User: The target is PurQ, a subunit of phosphoribosylformylglycinamidine synthase from Novosphingobium aromaticivorans.

Target sequence: MAFTSAVITFPGSNCDRDMAVAIEQVCGGTVHRVWHGDADLPEGLDFIALPGGFSYGDYLRSGAMAARSPVMQAVVRAAERGVTVLGVCNGFQVLTEAGLLPGALMRNAGIRFVCRDVKLTVENNQSLFTAGYDAGQQITIPVAHHDGNYFADDATLDRIEGEGRVAFRYAEEVNGSARNIAGVLNDRGNVLGMMPHPERMIEAAHGGSDGRALFESVVRGLVEA

Starting minibinder: SLRRLLRRLIKKNMKKYVLNSWEEIFNFFMEVVQEVMEEVEEEEDQVRVENVVVEVGLVVLNVWEAKGGNYEISEDFVLDALDEQF

Co-folded model of the target and the binder:
């Protein structure tokens, strides 16, 4: 009943509102806007979202410095206690730089900004974030990034694959990402990082609602568990 | 050279920032990245310069944190940290 979420606000963020609205509309409950300079999080959080679109987020490794923000120490501790965390675009980069997810995000192949709707395949529908999708379902969700090229060494990629930690895969090559990986889970399954923006595809006015099921999955899994 | 360019841009931007909070440090280094990317056209140099600037930023954050998170980072320290990348 009292579902409680936090949306982290990084400097100059312009996607945090879209994320907060998506969580309010789909998950309900209380959504806190938590400033990057806060060293503490509200108590009793069920769900933490790291949106993208912060200042300079289109440049290489802006997430490396963002991962060092005061709030991220609290986010890391919360994730280690099992709190559910979603990082989108720059937020995914922040999660890899903070050590909560494997791999790294690098400059897109061909050194190009990519801004379009992309088709994804749901590779694992058994996670907290994906239970509302069918296995192998194709969904359409937008991307907007310059540094969305996911990289990890072969041993790490084999482990991620073998442990079912690829949540989403691009249906076609988009940015050079290793094995077309678009979204990755941590080993425990409570942290998801993804480059596409599900918060921008939750209703027909967005051009589709394929992102909605991600948020529905999270709230149902945490409330109904 | 990339070193001389970066030194110039750092000196320029230090006039606009007081590096004593995470946000000021973040904005400063990202502004330097933005400006150098406008002047550097070669792909290899663009990758190199971004990595150098971020590495300097991380060194600055390490020192700033070690000082208790309330310490003004000097221009000389930033320039010295930059020079160590070359």
């Amino acid at each position: 009943m009292a579902f409680t979420s936090a949306v982290i606000t990084f400097p100059g963020s312009n996607c945090d509102r879209d994320m907060a609205v998506a969580i309010e509309q789909v998950c309900g409950g209380t959504v806190h806007r938590v400033w990057h300079g806060d060293a503490d999080l509200p108590e009793g959080l069920d769900f933490i979202a790291l949106p993208g679109g912060f200042s300079y987020g289109d440049y290489l490794r802006s997430g490396a410095m963002a991962a060092r923000s005061p709030v991220m120490q609290a986010v890391v501790r919360a994730a280690e206690r099992g709190v559910t965390v979603l990082g989108v675009c720059n937020g995914f980069q922040v999660l890899t730089e903070a050590g909560l997810l494997p791999g790294a995000l690098m400059r897109n192949a061909g050194i190009r900004f990519v801004c379009r709707d992309v088709k994804l395949t749901v590779e694992n529908n058994q996670s907290l974030f994906t239970a509302g999708y069918d296995a192998g379902q194709q969904i359409t969700i937008p991307v907007a990034h310059h540094d969305g090229n996911y990289f990890a060494d072969d041993a790490t990629l084999d482990r991620i694959e073998g442990e079912g930690r690829v949540a989403f895969r691009y249906a076609e090559e988009v940015n050079g990402s290793a094995r077309n990986i678009a979204g990755v889970l941590n080993d425990r399954g409570n942290v998801l990082g993804m480059m596409p923006h599900p918060e921008r595809m939750i209703e027909a006015a967005h051009g589709g609602s394929d992102g909605r099921a991600l948020f529905e999955s999270v709230v149902r899994g945490l409330v109904e568990a | 050279s990339l070193r001389r360019l970066l030194r110039r841009l750092i000196k320029k931007n230090m006039k606009k920032y007081v590096l004593n909070s995470w946000e000021e440090i973040f904005n400063f280094f990202m502004e330097v990245v933005q400006e150098v990317m406008e002047e550097v056209e070669e792909e290899e140099d663009q990758v190199r310069v971004e990595n150098v600037v971020v590495e300097v930023g991380l060194v600055v954050l390490n020192v700033w944190e070690a000082k208790g998170g309330n310490y003004e980072i000097s221009e000389d320290f930033v320039l010295d940290a930059l020079d160590e990348q070359f």

What is the site like?

Reply: It spans target helices and loops, offering Y56, Y59 and M65 for packing, alongside H36 and the positively charged R61, R68 and R107. The binder meets it with helices 2 and 3. All structures are computed, and every verdict on binding comes from a prediction about the interface, not a measurement.

User: What does F26W do as a first step?

Reply: Computed binding holds level, so the starting design remains the incumbent, the best so far. On helix 2, tryptophan keeps target P11 and M65 and trades F54 for Y56, S62 and A66. Binder W22 loses some packing, possibly offsetting that wider reach.

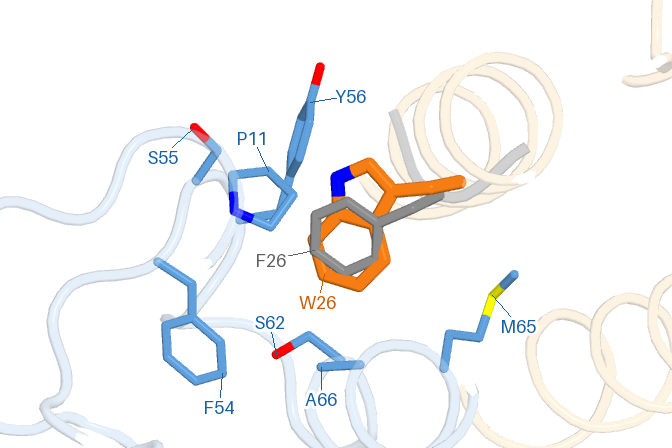
F26W near target P11, Y56 and M65, with the old side chain gray, the new orange and target residues blue. These views use one predicted model apiece and draw its polar contacts as dashes; the description keeps to bonds found in a majority of the models.

User: What about I10V/F26W/V59K?

Reply: Computed binding goes up, making this the incumbent. Binder W26 now exchanges target F54 for H36 and A66. Binder positions 10, on helix 1, and 59, on helix 3, make no lasting target contact before or after. Since F26W alone is neutral, one or both presumably matter, though the contacts don't show how.

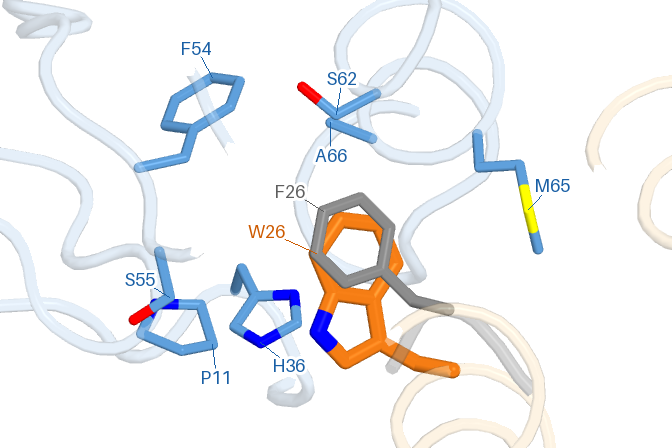
F26W beside target P11, H36, M65 and A66.

User: How does W22D fare on that design?

Reply: It sends computed binding far down. On helix 2, W22 hydrogen-bonds to target H36 and rests against R68, S69 and P70. With aspartate, the binder cannot be placed reliably, which suggests that a small charged group cannot replace the broad ring.

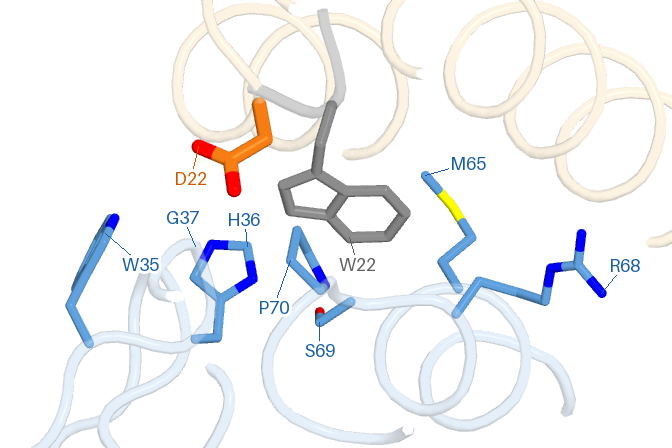
W22D with target H36, R68, S69 and P70.

User: And W22Y?

Reply: Computed binding is about unchanged, and the incumbent keeps tryptophan. Tyrosine covers the same patch and hydrogen-bonds to the target's M65 backbone instead of H36. Another aromatic ring apparently serves in this background.

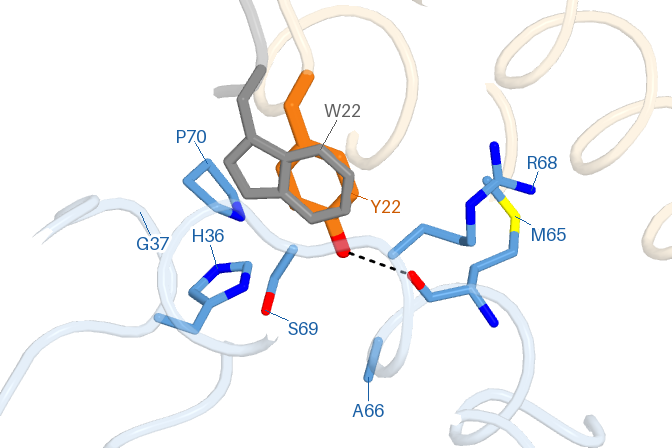
W22Y with target H36, M65, R68 and P70.

User: What happens with L58I, on helix 3?

Reply: Computed binding goes down, so leucine stays. It lies against target A64, whereas isoleucine meets R68. Branching closer to the backbone may suit this helical position less well.

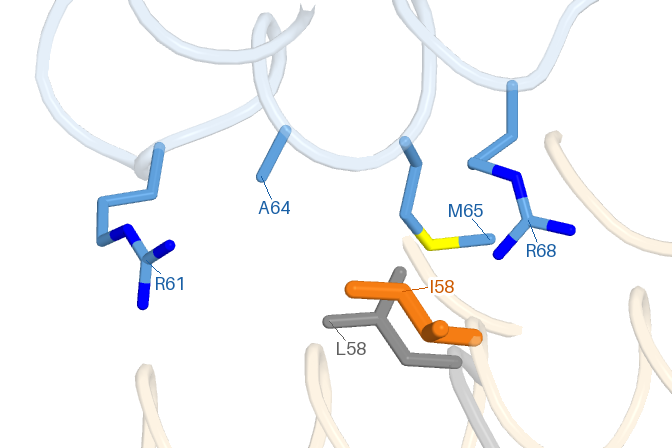
L58I near target A64 and R68.

User: And E50W, on the same helix?

Reply: This takes computed binding sharply down. Glutamate touches target Y59 and L60 and hydrogen-bonds to the backbones of L60 and R61. Tryptophan adds packing against R61 and S62 but loses the R61 bond. A carboxylate can accept hydrogen bonds from neighboring backbone amides, and bulk seems a poor substitute.

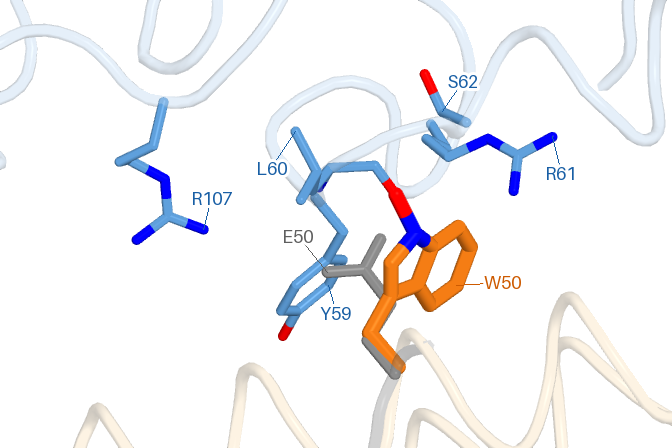
E50W beside target Y59, L60, R61 and S62.

User: What does M30L do?

Reply: Computed binding goes down steeply. On helix 2, leucine retains methionine's contact with target Y56 and adds S55, but binder W22 and E50 lose their hydrogen bonds to target H36 and L60, respectively. Perhaps replacing a flexible chain with a branched one shifts how the binder sits.

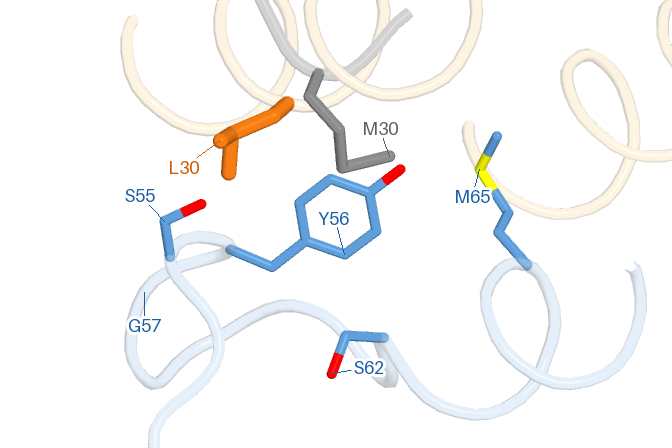
M30L near target S55 and Y56.

User: How about W26E?

Reply: Down goes computed binding, and the incumbent stands. Glutamate hydrogen-bonds to target H36 but gives up tryptophan's packing with P11, M65 and A66. That largely nonpolar patch probably prefers a ring to a charge.

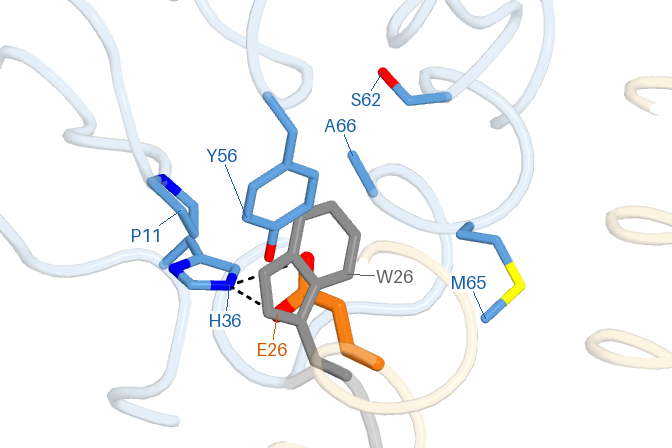
W26E among target P11, H36, M65 and A66.

User: What comes of N62D?

Reply: Computed binding goes up, and the mutation joins the incumbent. On helix 3, asparagine's hydrogen bond to target R68 becomes a salt bridge. Aspartate has nearly the same shape, so the added negative charge is the likely cause.

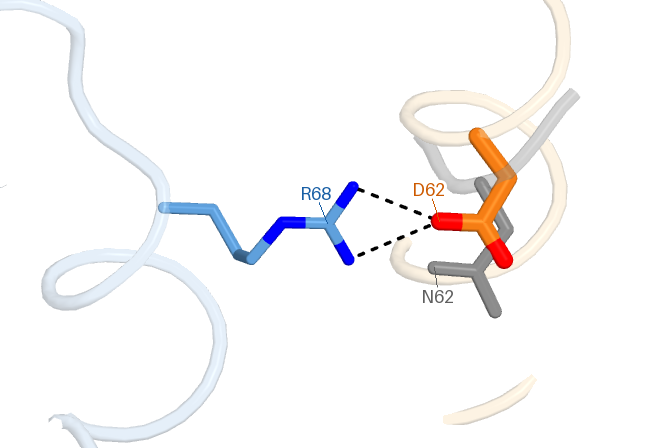
N62D beside target R68.

User: What about W26Y/Q34E/E50Y in one step?

Reply: Together they drive computed binding far down. Binder Y26 keeps target M65 but swaps H36 and A66 for P11. On helix 2, E34 only grazes target Y56, where glutamine packs. Binder Y50 meets target Y56, Y59 and S62 without glutamate's backbone hydrogen bonds. That echoes E50W, but no single mutation can be blamed.

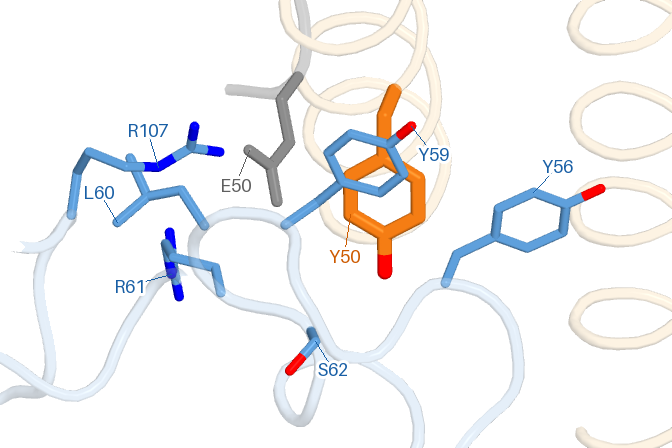
E50Y with target Y56, Y59, L60 and R61.

User: And W22Y on the present incumbent?

Reply: This time computed binding goes a long way down. Tyrosine again covers tryptophan's patch and trades the bond to target H36 for one to the M65 backbone, while binder E43 loses a salt bridge to target R107. Only N62D separates the two backgrounds, and the contacts don't clearly explain the different outcomes.

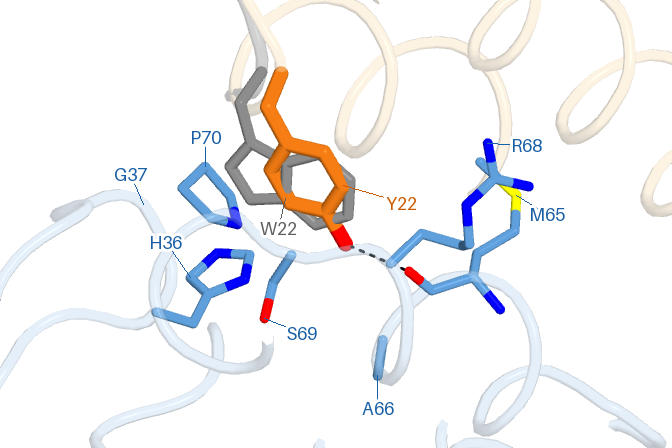
W22Y near target H36, M65, S69 and P70.

User: What does V33L give?

Reply: It moves computed binding up and is carried forward. Both side chains reach from helix 2 to target Y59. Leucine might fit the ring differently, but the unchanged contact leaves the reason open.

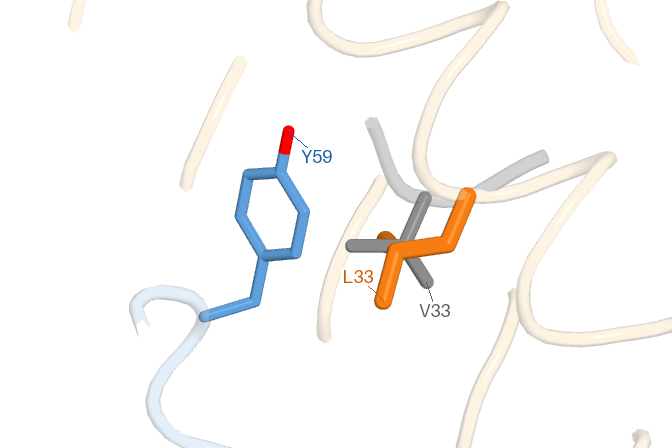
V33L beside target Y59.

User: How does L33E/E43F/V54E fare?

Reply: Computed binding goes down heavily. Binder residue 33 leaves target Y59 for L60. On helix 3, F43 keeps target I111 and adds R107, while E54 replaces valine's packing on target R61 with a salt bridge and touches A64. It also sits near target E97, so repulsion may contribute, though the three effects cannot be separated.

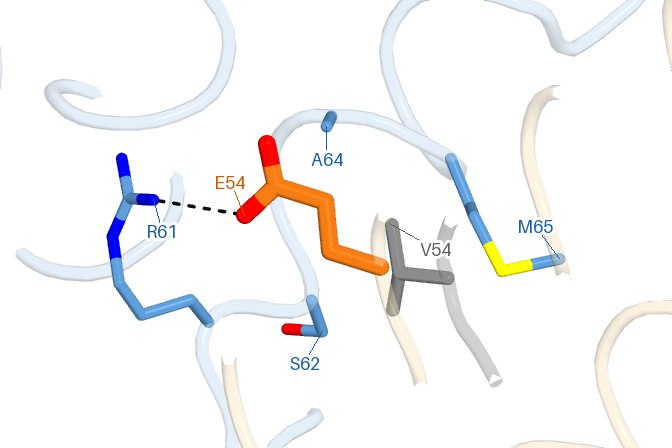
V54E near target R61 and A64.

User: And Q34M?

Reply: There is little change in computed binding, so glutamine stays. Methionine still lies against target Y56 but lacks the hydrogen bond, suggesting that this bond is dispensable or offset by new contacts elsewhere.

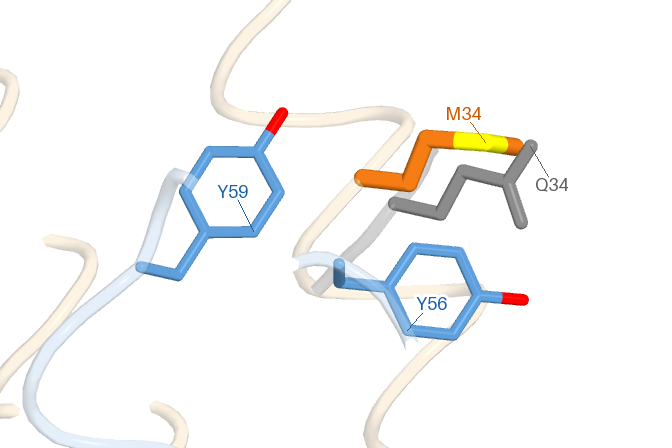
Q34M with target Y56 and Y59.

User: What happens with L33S?

Reply: Computed binding stays roughly level, and the incumbent keeps leucine. Serine touches target L60 instead of Y59, while binder W26 picks up target P11. A small polar residue matching leucine argues against crediting the V33L gain simply to nonpolar bulk.

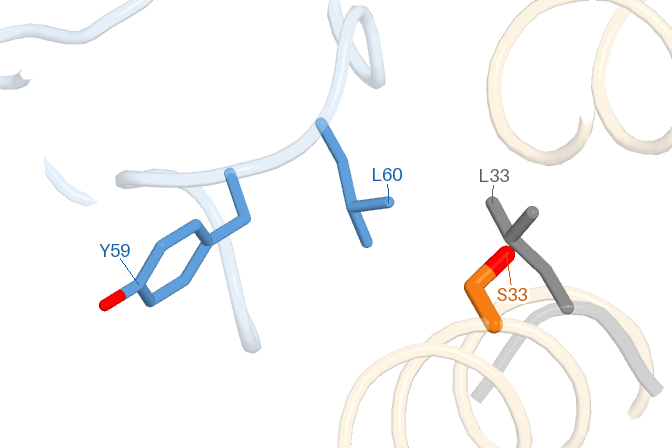
L33S beside target Y59 and L60.

User: Which design is best overall?

Reply: The one carrying I10V/F26W/V33L/V59K/N62D. Its computed binding is far above the start's, and its interface is confidently predicted.

Final sequence: SLRRLLRRLVKKNMKKYVLNSWEEIWNFFMEVLQEVMEEVEEEEDQVRVENVVVEVGLKVLDVWEAKGGNYEISEDFVLDALDEQF

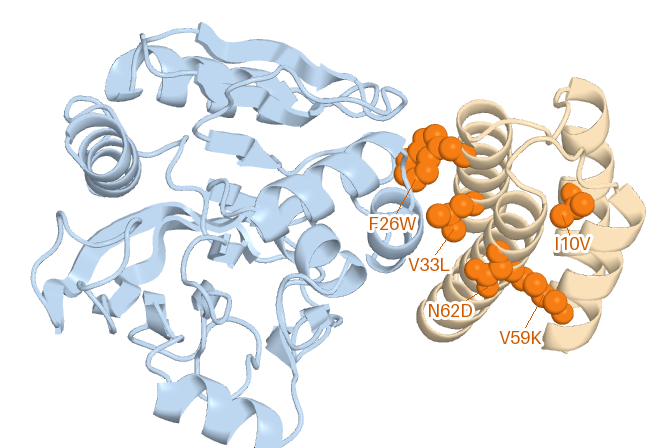
The final complex, with the target pale blue, the binder pale orange and side chains that differ from the start as orange spheres.

User: What does this target want from a binder?

Reply: On binder helix 2, the predictions favor tryptophan at 22 against target H36 and P70, an aromatic ring at 26 over target M65, and methionine at 30 against target Y56. Binder positions 33 and 34 are more tolerant, accepting leucine or serine at 33 and glutamine or methionine at 34.

On helix 3, they favor glutamate at 50 for the target's L60 and R61 backbones, leucine at 58 beside target A64, and aspartate at 62 facing target R68. Binder E55 and E65 also pair with target arginines, though no step tests them.

The predictions argue against acids at binder positions 22 and 26, a bulky ring at 50, and assuming that mild swaps such as M30L, L58I or W22Y are safe.